# A nanobody against a helix and loop of a Pseudodesulfovibrio putative zinc-binding protein

The nanobody covered a patch of a putative zinc-binding protein from Pseudodesulfovibrio where an alanine-rich helix end ran into a loop carrying an aspartate, a proline and a tryptophan. The polar end of another helix bordered the patch.

Target sequence: MAGDPKFAKLIFSCSGCADVGEIADQTARRLTRDGVGRMFCLASMAAGIEKKIKIAQDADKVLVMDGCPLDCASKTLAAADIPWTARLRMTDQGFDKGESPATPERIDLAADIARKAFES

Starting nanobody: QVQLVESGGGLVQAGGSLRLSCAASGINLRYSILAWYRQDPGKQRALVARIGARYRTKYDDSVKGRFTISRDNAKNTVHLQMNSLKPEDTAVYYCNALDYDELEFYWGQGTQVTVSS

All structures and effects on binding came from computation, and none was measured. Numbering ran sequentially along each chain, with no antibody scheme. Each round mutated the best nanobody so far, called the reference, and was compared with it.

## CDR2 and CDR3 around the target's Asp81 and Trp84

Round 1 changed Arg56 to Lys and Tyr100 to Trp. Arg56, in CDR2, had formed salt bridges with target Glu50 and Asp81 and lain against Ile53 and Gln57. Tyr100, in CDR3, had touched target Ala78 and Ala79 and hydrogen-bonded to Asp81 and the Ala78 backbone. The pair scored far below the reference. No reliable binding pose emerged, so neither the shorter cation nor the larger ring could be singled out.

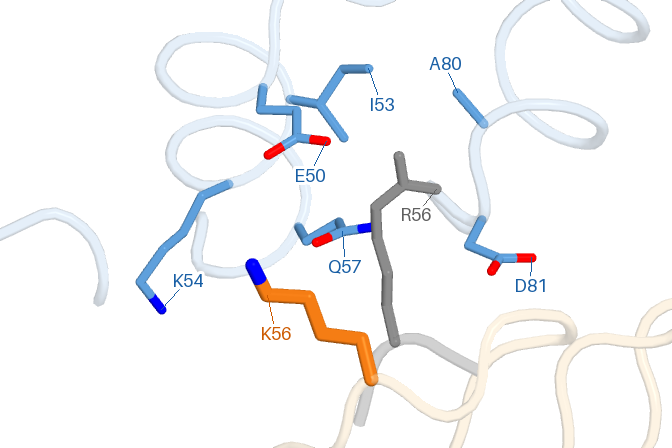
Arg56 to Lys near target Glu50, Gln57 and Asp81, with the old side chain gray, the new one orange and target residues blue. These views use one predicted model apiece and draw its polar contacts as dashes; only those that persist from model to model count as bonds in the text.

Round 2 combined Arg50 to Ile with Arg54 to Asn, both in CDR2. Arg50 had hydrogen-bonded to the target's Gln57 backbone and rested on Pro83, while Arg54 had met Asp81 through packing and its own backbone. The variant ranked far lower and could not be placed with confidence. Removing two positive charges near an acidic residue may have contributed.

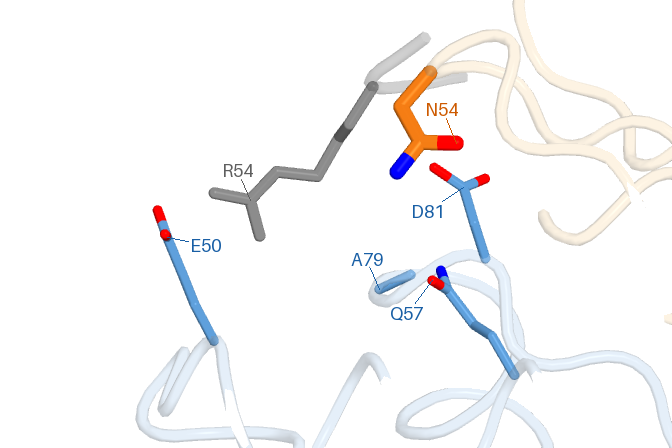
Arg54 to Asn, with target Glu50, Gln57, Ala79 and Asp81.

Round 3 changed Tyr100 to Phe and Phe105 to Tyr in CDR3. Tyr100 had bonded to target Ala78 and Asp81, whereas Phe105 had only grazed Trp84. The modelled interface improved, and this became the reference. Phe100 kept its contact with Ala78 without the hydrogen bonds, and Tyr105 lay against Trp84 and bonded to its backbone. A hydroxyl at position 100 thus seemed dispensable, though either mutation could have supplied the gain.

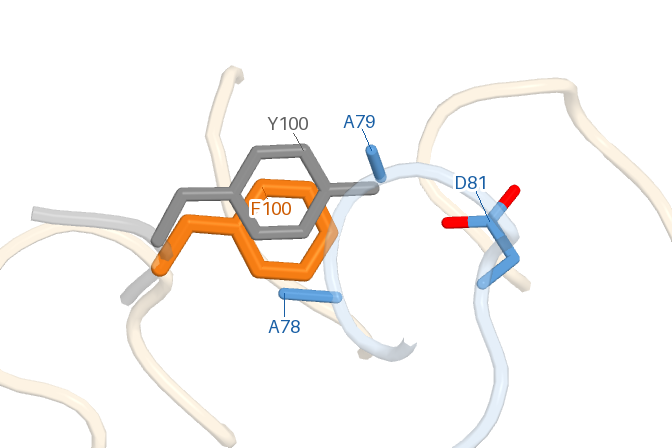
Tyr100 to Phe beside target Ala78, Ala79 and Asp81.

Round 4 took Ala53 to Leu, at a CDR2 position whose backbone had hydrogen-bonded to target Asp81. The variant was predicted to bind more weakly. Leu53 kept that bond and added packing against Asp81, but binder Lys58 lost its bond to the target's Gln57 backbone. The long side chain may have shifted CDR2, at a cost that the added contacts did not repay.

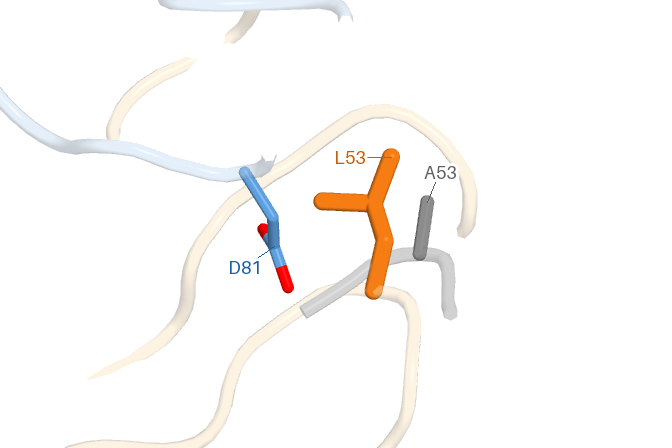
Ala53 to Leu next to target Asp81.

Round 5 paired Phe100 to His with Tyr105 to Met, replacing the rings that had rested on target Ala78 and Trp84. It scored below the reference. His100 touched Ala78 and Ala79, but Met105 made no backbone bond and hardly reached Trp84. Either that loss or a more polar ring on the alanine surface could have been responsible.

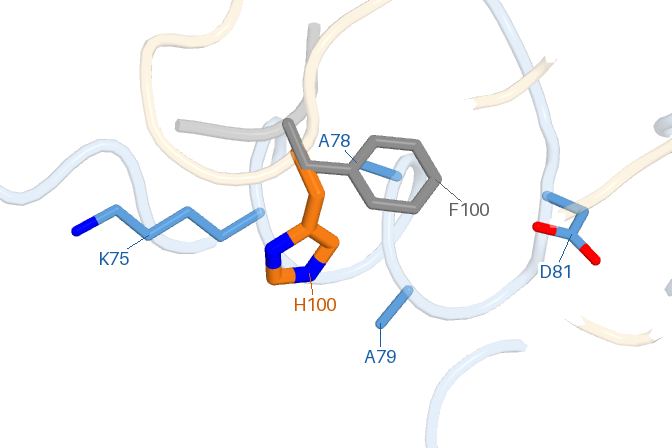
Phe100 to His among target Lys75, Ala78, Ala79 and Asp81.

Round 6 changed Arg54 to Lys and Tyr105 to Phe. Arg54 had bonded to target Asp81 and the Ala79 backbone, and Tyr105 to the Trp84 backbone. The ranking was essentially unchanged, and the reference stayed. Lys54 reproduced both of arginine's bonds, while Phe105 lay against Trp84 and Thr85 without a hydrogen bond. This hinted that Phe100 had mattered more in round 3, although the lysine prevented a clean comparison.

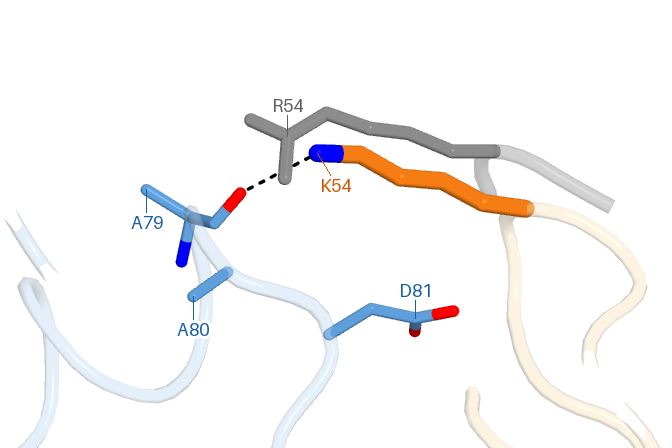
Arg54 to Lys alongside target Ala79, Ala80 and Asp81.

## The target's backbone at Gln57 and Trp84

Round 7 changed Lys58 to His in CDR2, where the lysine had hydrogen-bonded to the backbone of target Gln57. The modelled interface deteriorated sharply. His58 merely brushed target Asp58. Histidine is shorter and mostly neutral, so it probably lacked the reach and charge suited to this acidic edge.

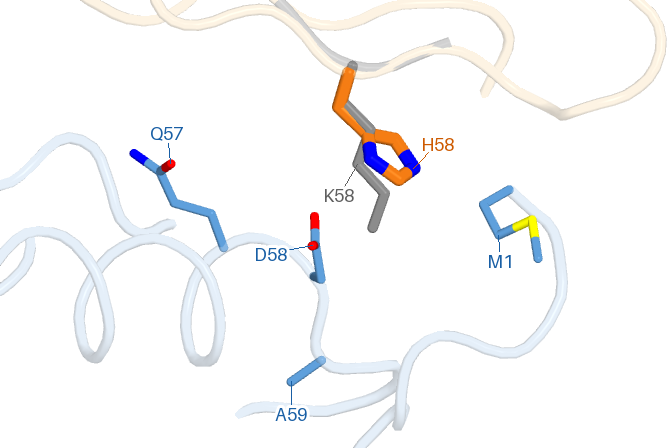
Lys58 to His near target Gln57, Asp58 and Ala59.

Round 8 changed Tyr105 to Trp, at the residue that had touched target Trp84 and bonded to its backbone. The design ranked lower. Trp105 kept the bond but lost the packing, and binder Lys58 let go of target Gln57. The indole may have been too bulky to settle there.

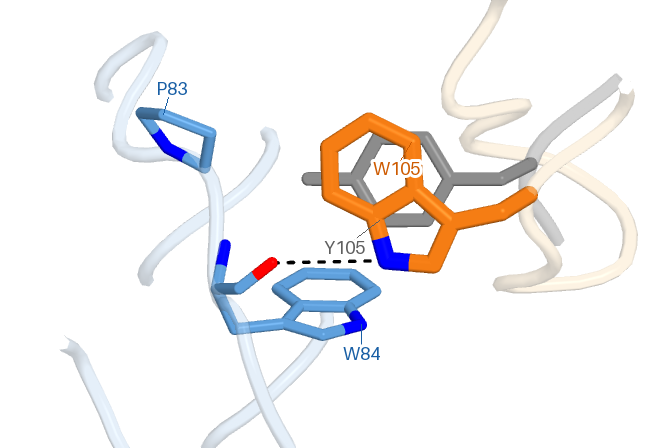
Tyr105 to Trp beside target Pro83 and Trp84.

## CDR1 and CDR2 opposite Asp81 and Pro83

Round 9 changed Gly52 to Asp in CDR2, where glycine had made only glancing contact with target Asp81. It scored far below the reference, with no dependable pose. Repulsion between neighboring carboxylates was a plausible cause, as was crowding.

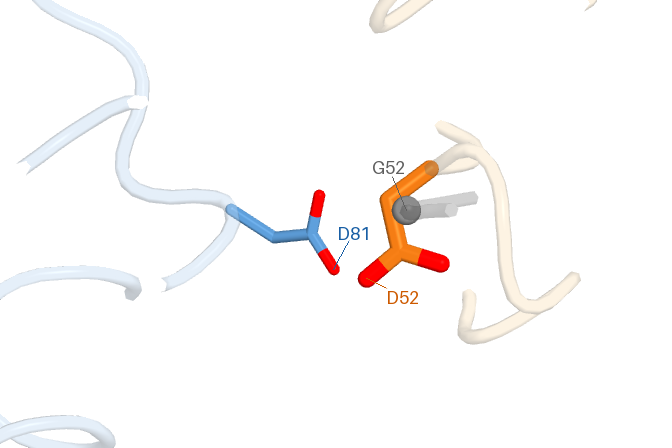
Gly52 to Asp opposite target Asp81.

Round 10 tried Gly52 to Arg, at the same glycine just within reach of target Asp81. This also ranked far lower and gave no trustworthy pose. Since both charges fared badly, repulsion alone could not explain the position. Fitting any charged group into a confined space may have been costly.

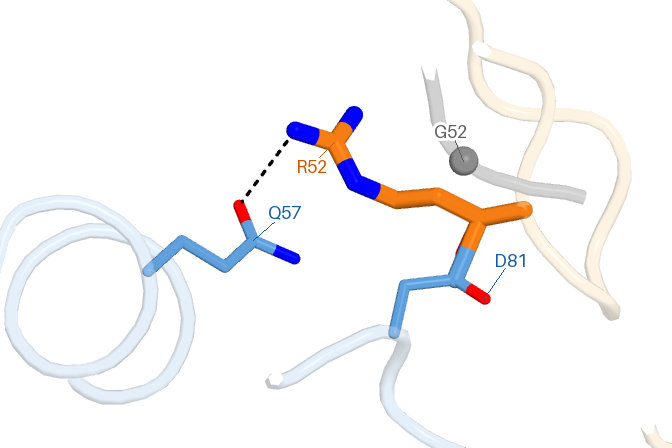
Gly52 to Arg, with target Gln57 and Asp81.

Round 11 combined Ile33 to Val in CDR1 with Gly52 to Leu. Ile33 had touched target Asp81, Ile82 and Pro83, while Gly52 had skimmed Asp81. The variant was predicted to bind more tightly, and both mutations were kept. Val33 touched only Pro83, and Leu52 spanned Gln57, Asp81 and Pro83. Binder Arg56 moved its salt bridge from target Glu50 to Asp58, approaching the like-charged Lys54. Leucine probably filled a gap, perhaps with room made by the smaller valine, but neither was tested alone.

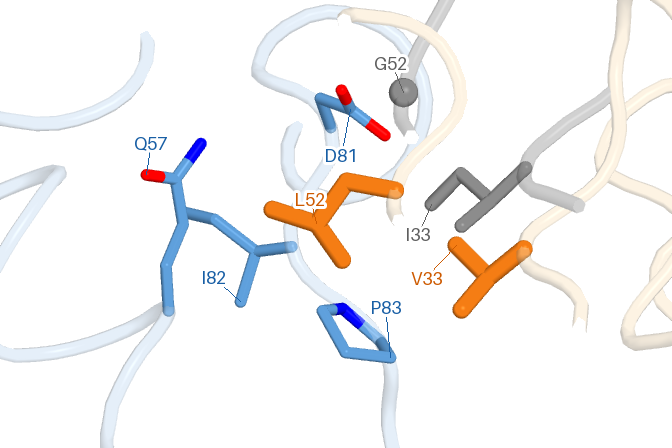
Ile33 to Val and Gly52 to Leu around target Gln57, Asp81, Ile82 and Pro83.

Round 12 changed Ala53 to Val, where alanine had contributed a backbone bond to target Asp81. It scored above the reference and replaced it. Val53 preserved the bond and added packing against Asp81. Leucine had done that too in round 4, so valine's compactness may have mattered, although the neighbors at 33 and 52 had also changed since then.

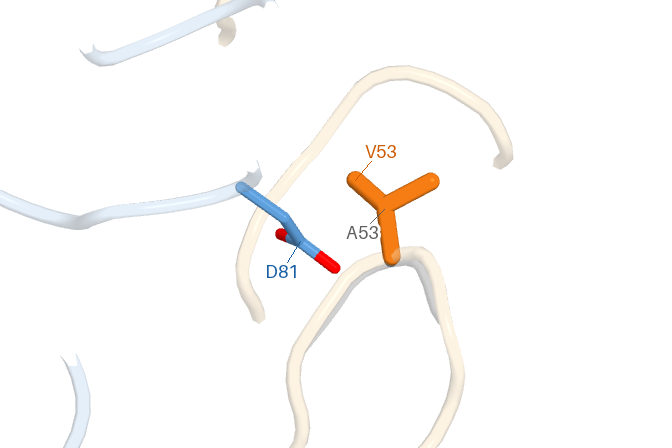
Ala53 to Val next to target Asp81.

## The CDR3 edge and the CDR1 flank

Round 13 took Tyr105 to His. In this reference, the tyrosine's contact had been a hydrogen bond to the target's Trp84 backbone. The modelled interface improved, and His105 was carried forward. It made the same bond, so the contacts did not explain the gain. A smaller polar ring may simply have fitted more easily.

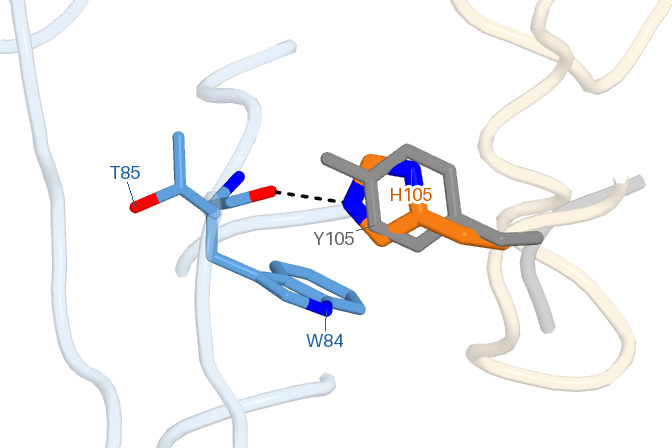
Tyr105 to His by target Trp84 and Thr85.

Round 14 changed Val33 to Phe and Tyr59 to Thr. Val33 had rested on target Pro83, and Tyr59, in CDR2, had had no lasting target contact. The pair ranked far lower, and its pose was uncertain. A phenyl ring may have overcrowded the space by Pro83, though losing Tyr59 could also have unsettled the nanobody itself.

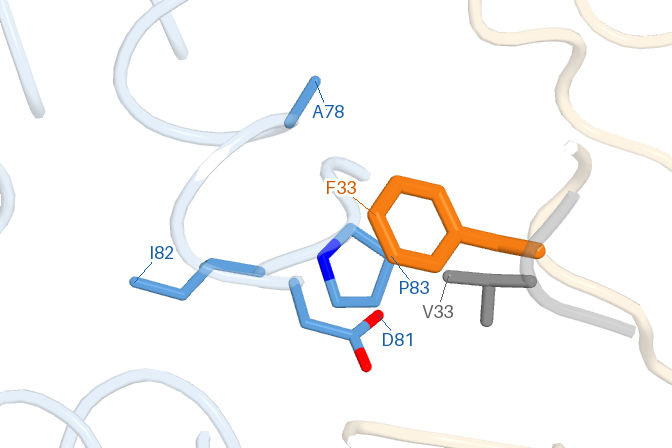
Val33 to Phe facing target Ala78, Asp81, Ile82 and Pro83.

Round 15 changed Leu29 to Phe and Tyr31 to Lys, two CDR1 positions with no consistent target contact. The design ranked higher and became the reference. Neither new residue engaged the target steadily. Elsewhere, binder Arg56 gained packing against target Gln57 and binder Phe100 against Pro83, while Lys58 lost a bond to the target's Ala59 backbone. The benefit was presumably indirect, perhaps through loop shape.

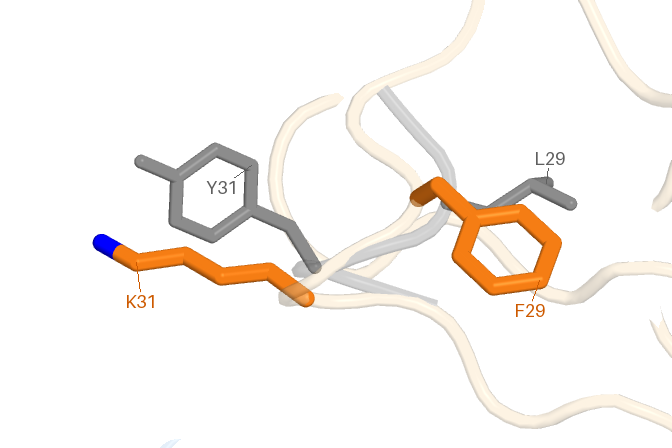
Leu29 to Phe and Tyr31 to Lys, with no target residue near enough to draw.

## The side chains surrounding Pro83

Round 16 paired Arg50 to Tyr with Leu98 to Ile. Arg50 had bonded to the target's Gln57 backbone and touched Pro83, and Leu98, in CDR3, had covered Pro83 and Trp84. The variant was predicted to bind more weakly. Both replacements kept those contacts, but binder Phe100 came away from Pro83. Altered side-chain shape around the proline was a possible cause, with neither mutation isolated.

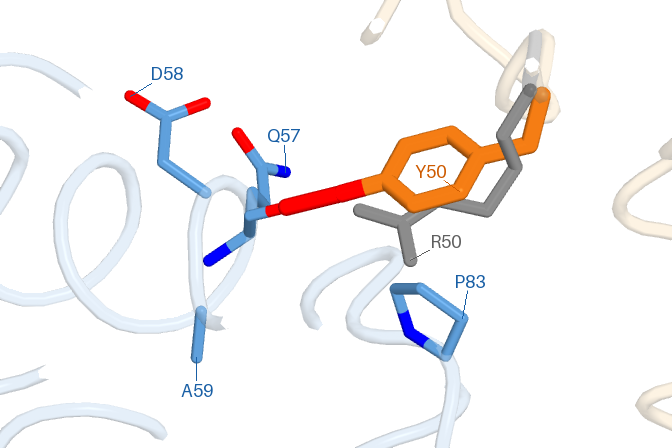
Arg50 to Tyr near target Gln57, Asp58, Ala59 and Pro83.

Round 17 changed Leu52 to Arg, where leucine had lain across target Gln57, Asp81 and Pro83. It scored below the reference. Arg52 retained that packing and added a hydrogen bond to Gln57 and a salt bridge with Asp81. However, binder Val53 lost its packing against Asp81, and Arg56 its packing against target Lys54 and Gln57. The new polar bonds apparently did not make up for disturbing the neighbors.

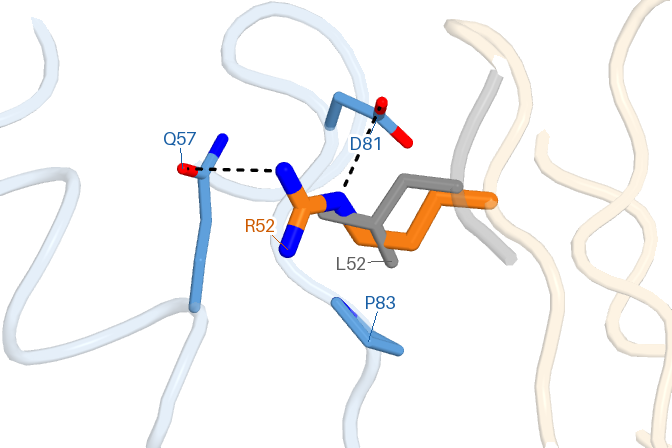
Leu52 to Arg among target Gln57, Asp81 and Pro83.

Round 18 changed Leu98 to Val, at the residue that had covered target Pro83 and Trp84. The modelled interface deteriorated. Val98 still touched both, but binder His105 lost its bond to the Trp84 backbone. The shorter side chain may have altered how CDR3 sat against the loop.

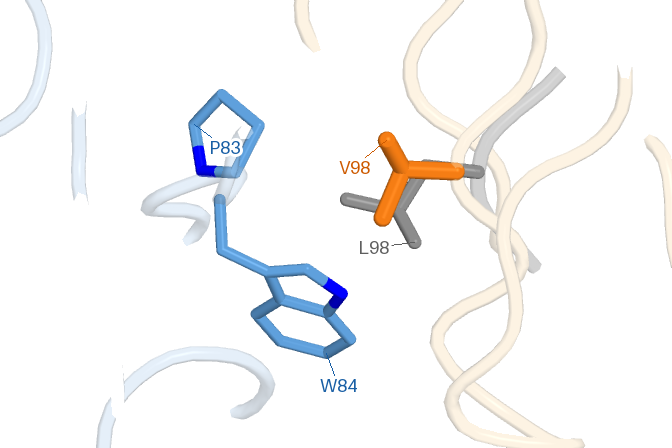
Leu98 to Val beside target Pro83 and Trp84.

## The interface as a whole

The best design was the one from round 15, which ranked far higher than the start and had a confidently predicted interface. It differed from the start by Phe29, Lys31, Val33, Leu52, Val53, Phe100 and His105.

Final nanobody: QVQLVESGGGLVQAGGSLRLSCAASGINFRKSVLAWYRQDPGKQRALVARILVRYRTKYDDSVKGRFTISRDNAKNTVHLQMNSLKPEDTAVYYCNALDFDELEHYWGQGTQVTVSS

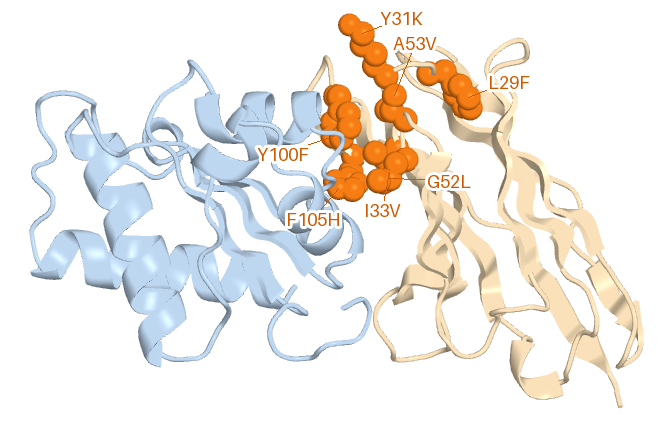
The final complex, with the target pale blue, the nanobody pale orange and the side chains that differ from the start as orange spheres.

The predictions favored closely fitted nonpolar side chains around the target loop from Asp81 to Trp84. That meant Val33 together with Leu52, a compact valine at 53, leucine at 98 and phenylalanine at 100, with Leu103 extending the contact toward target Asp71, Ser74 and Arg87. Despite its charge, Asp81 was held by packing and by hydrogen bonds from the backbone of binder residues 53 and 54.

At the rim, the predictions favored long charged side chains and a small polar ring. Binder Arg50 reached the target's Gln57 backbone, while Arg56, Lys58 and Glu104 formed salt bridges with target Asp58, Asp60 and Arg87, respectively. His105 bonded to the Trp84 backbone. The choices to avoid, as modelled, were a charge at 52, histidine at 58, valine at 98, tryptophan at 105 and, at least beside Gly52, leucine at 53. Bulk at 33 and replacement of Arg50 or Arg56 also looked unfavorable, though that evidence came only from paired mutations.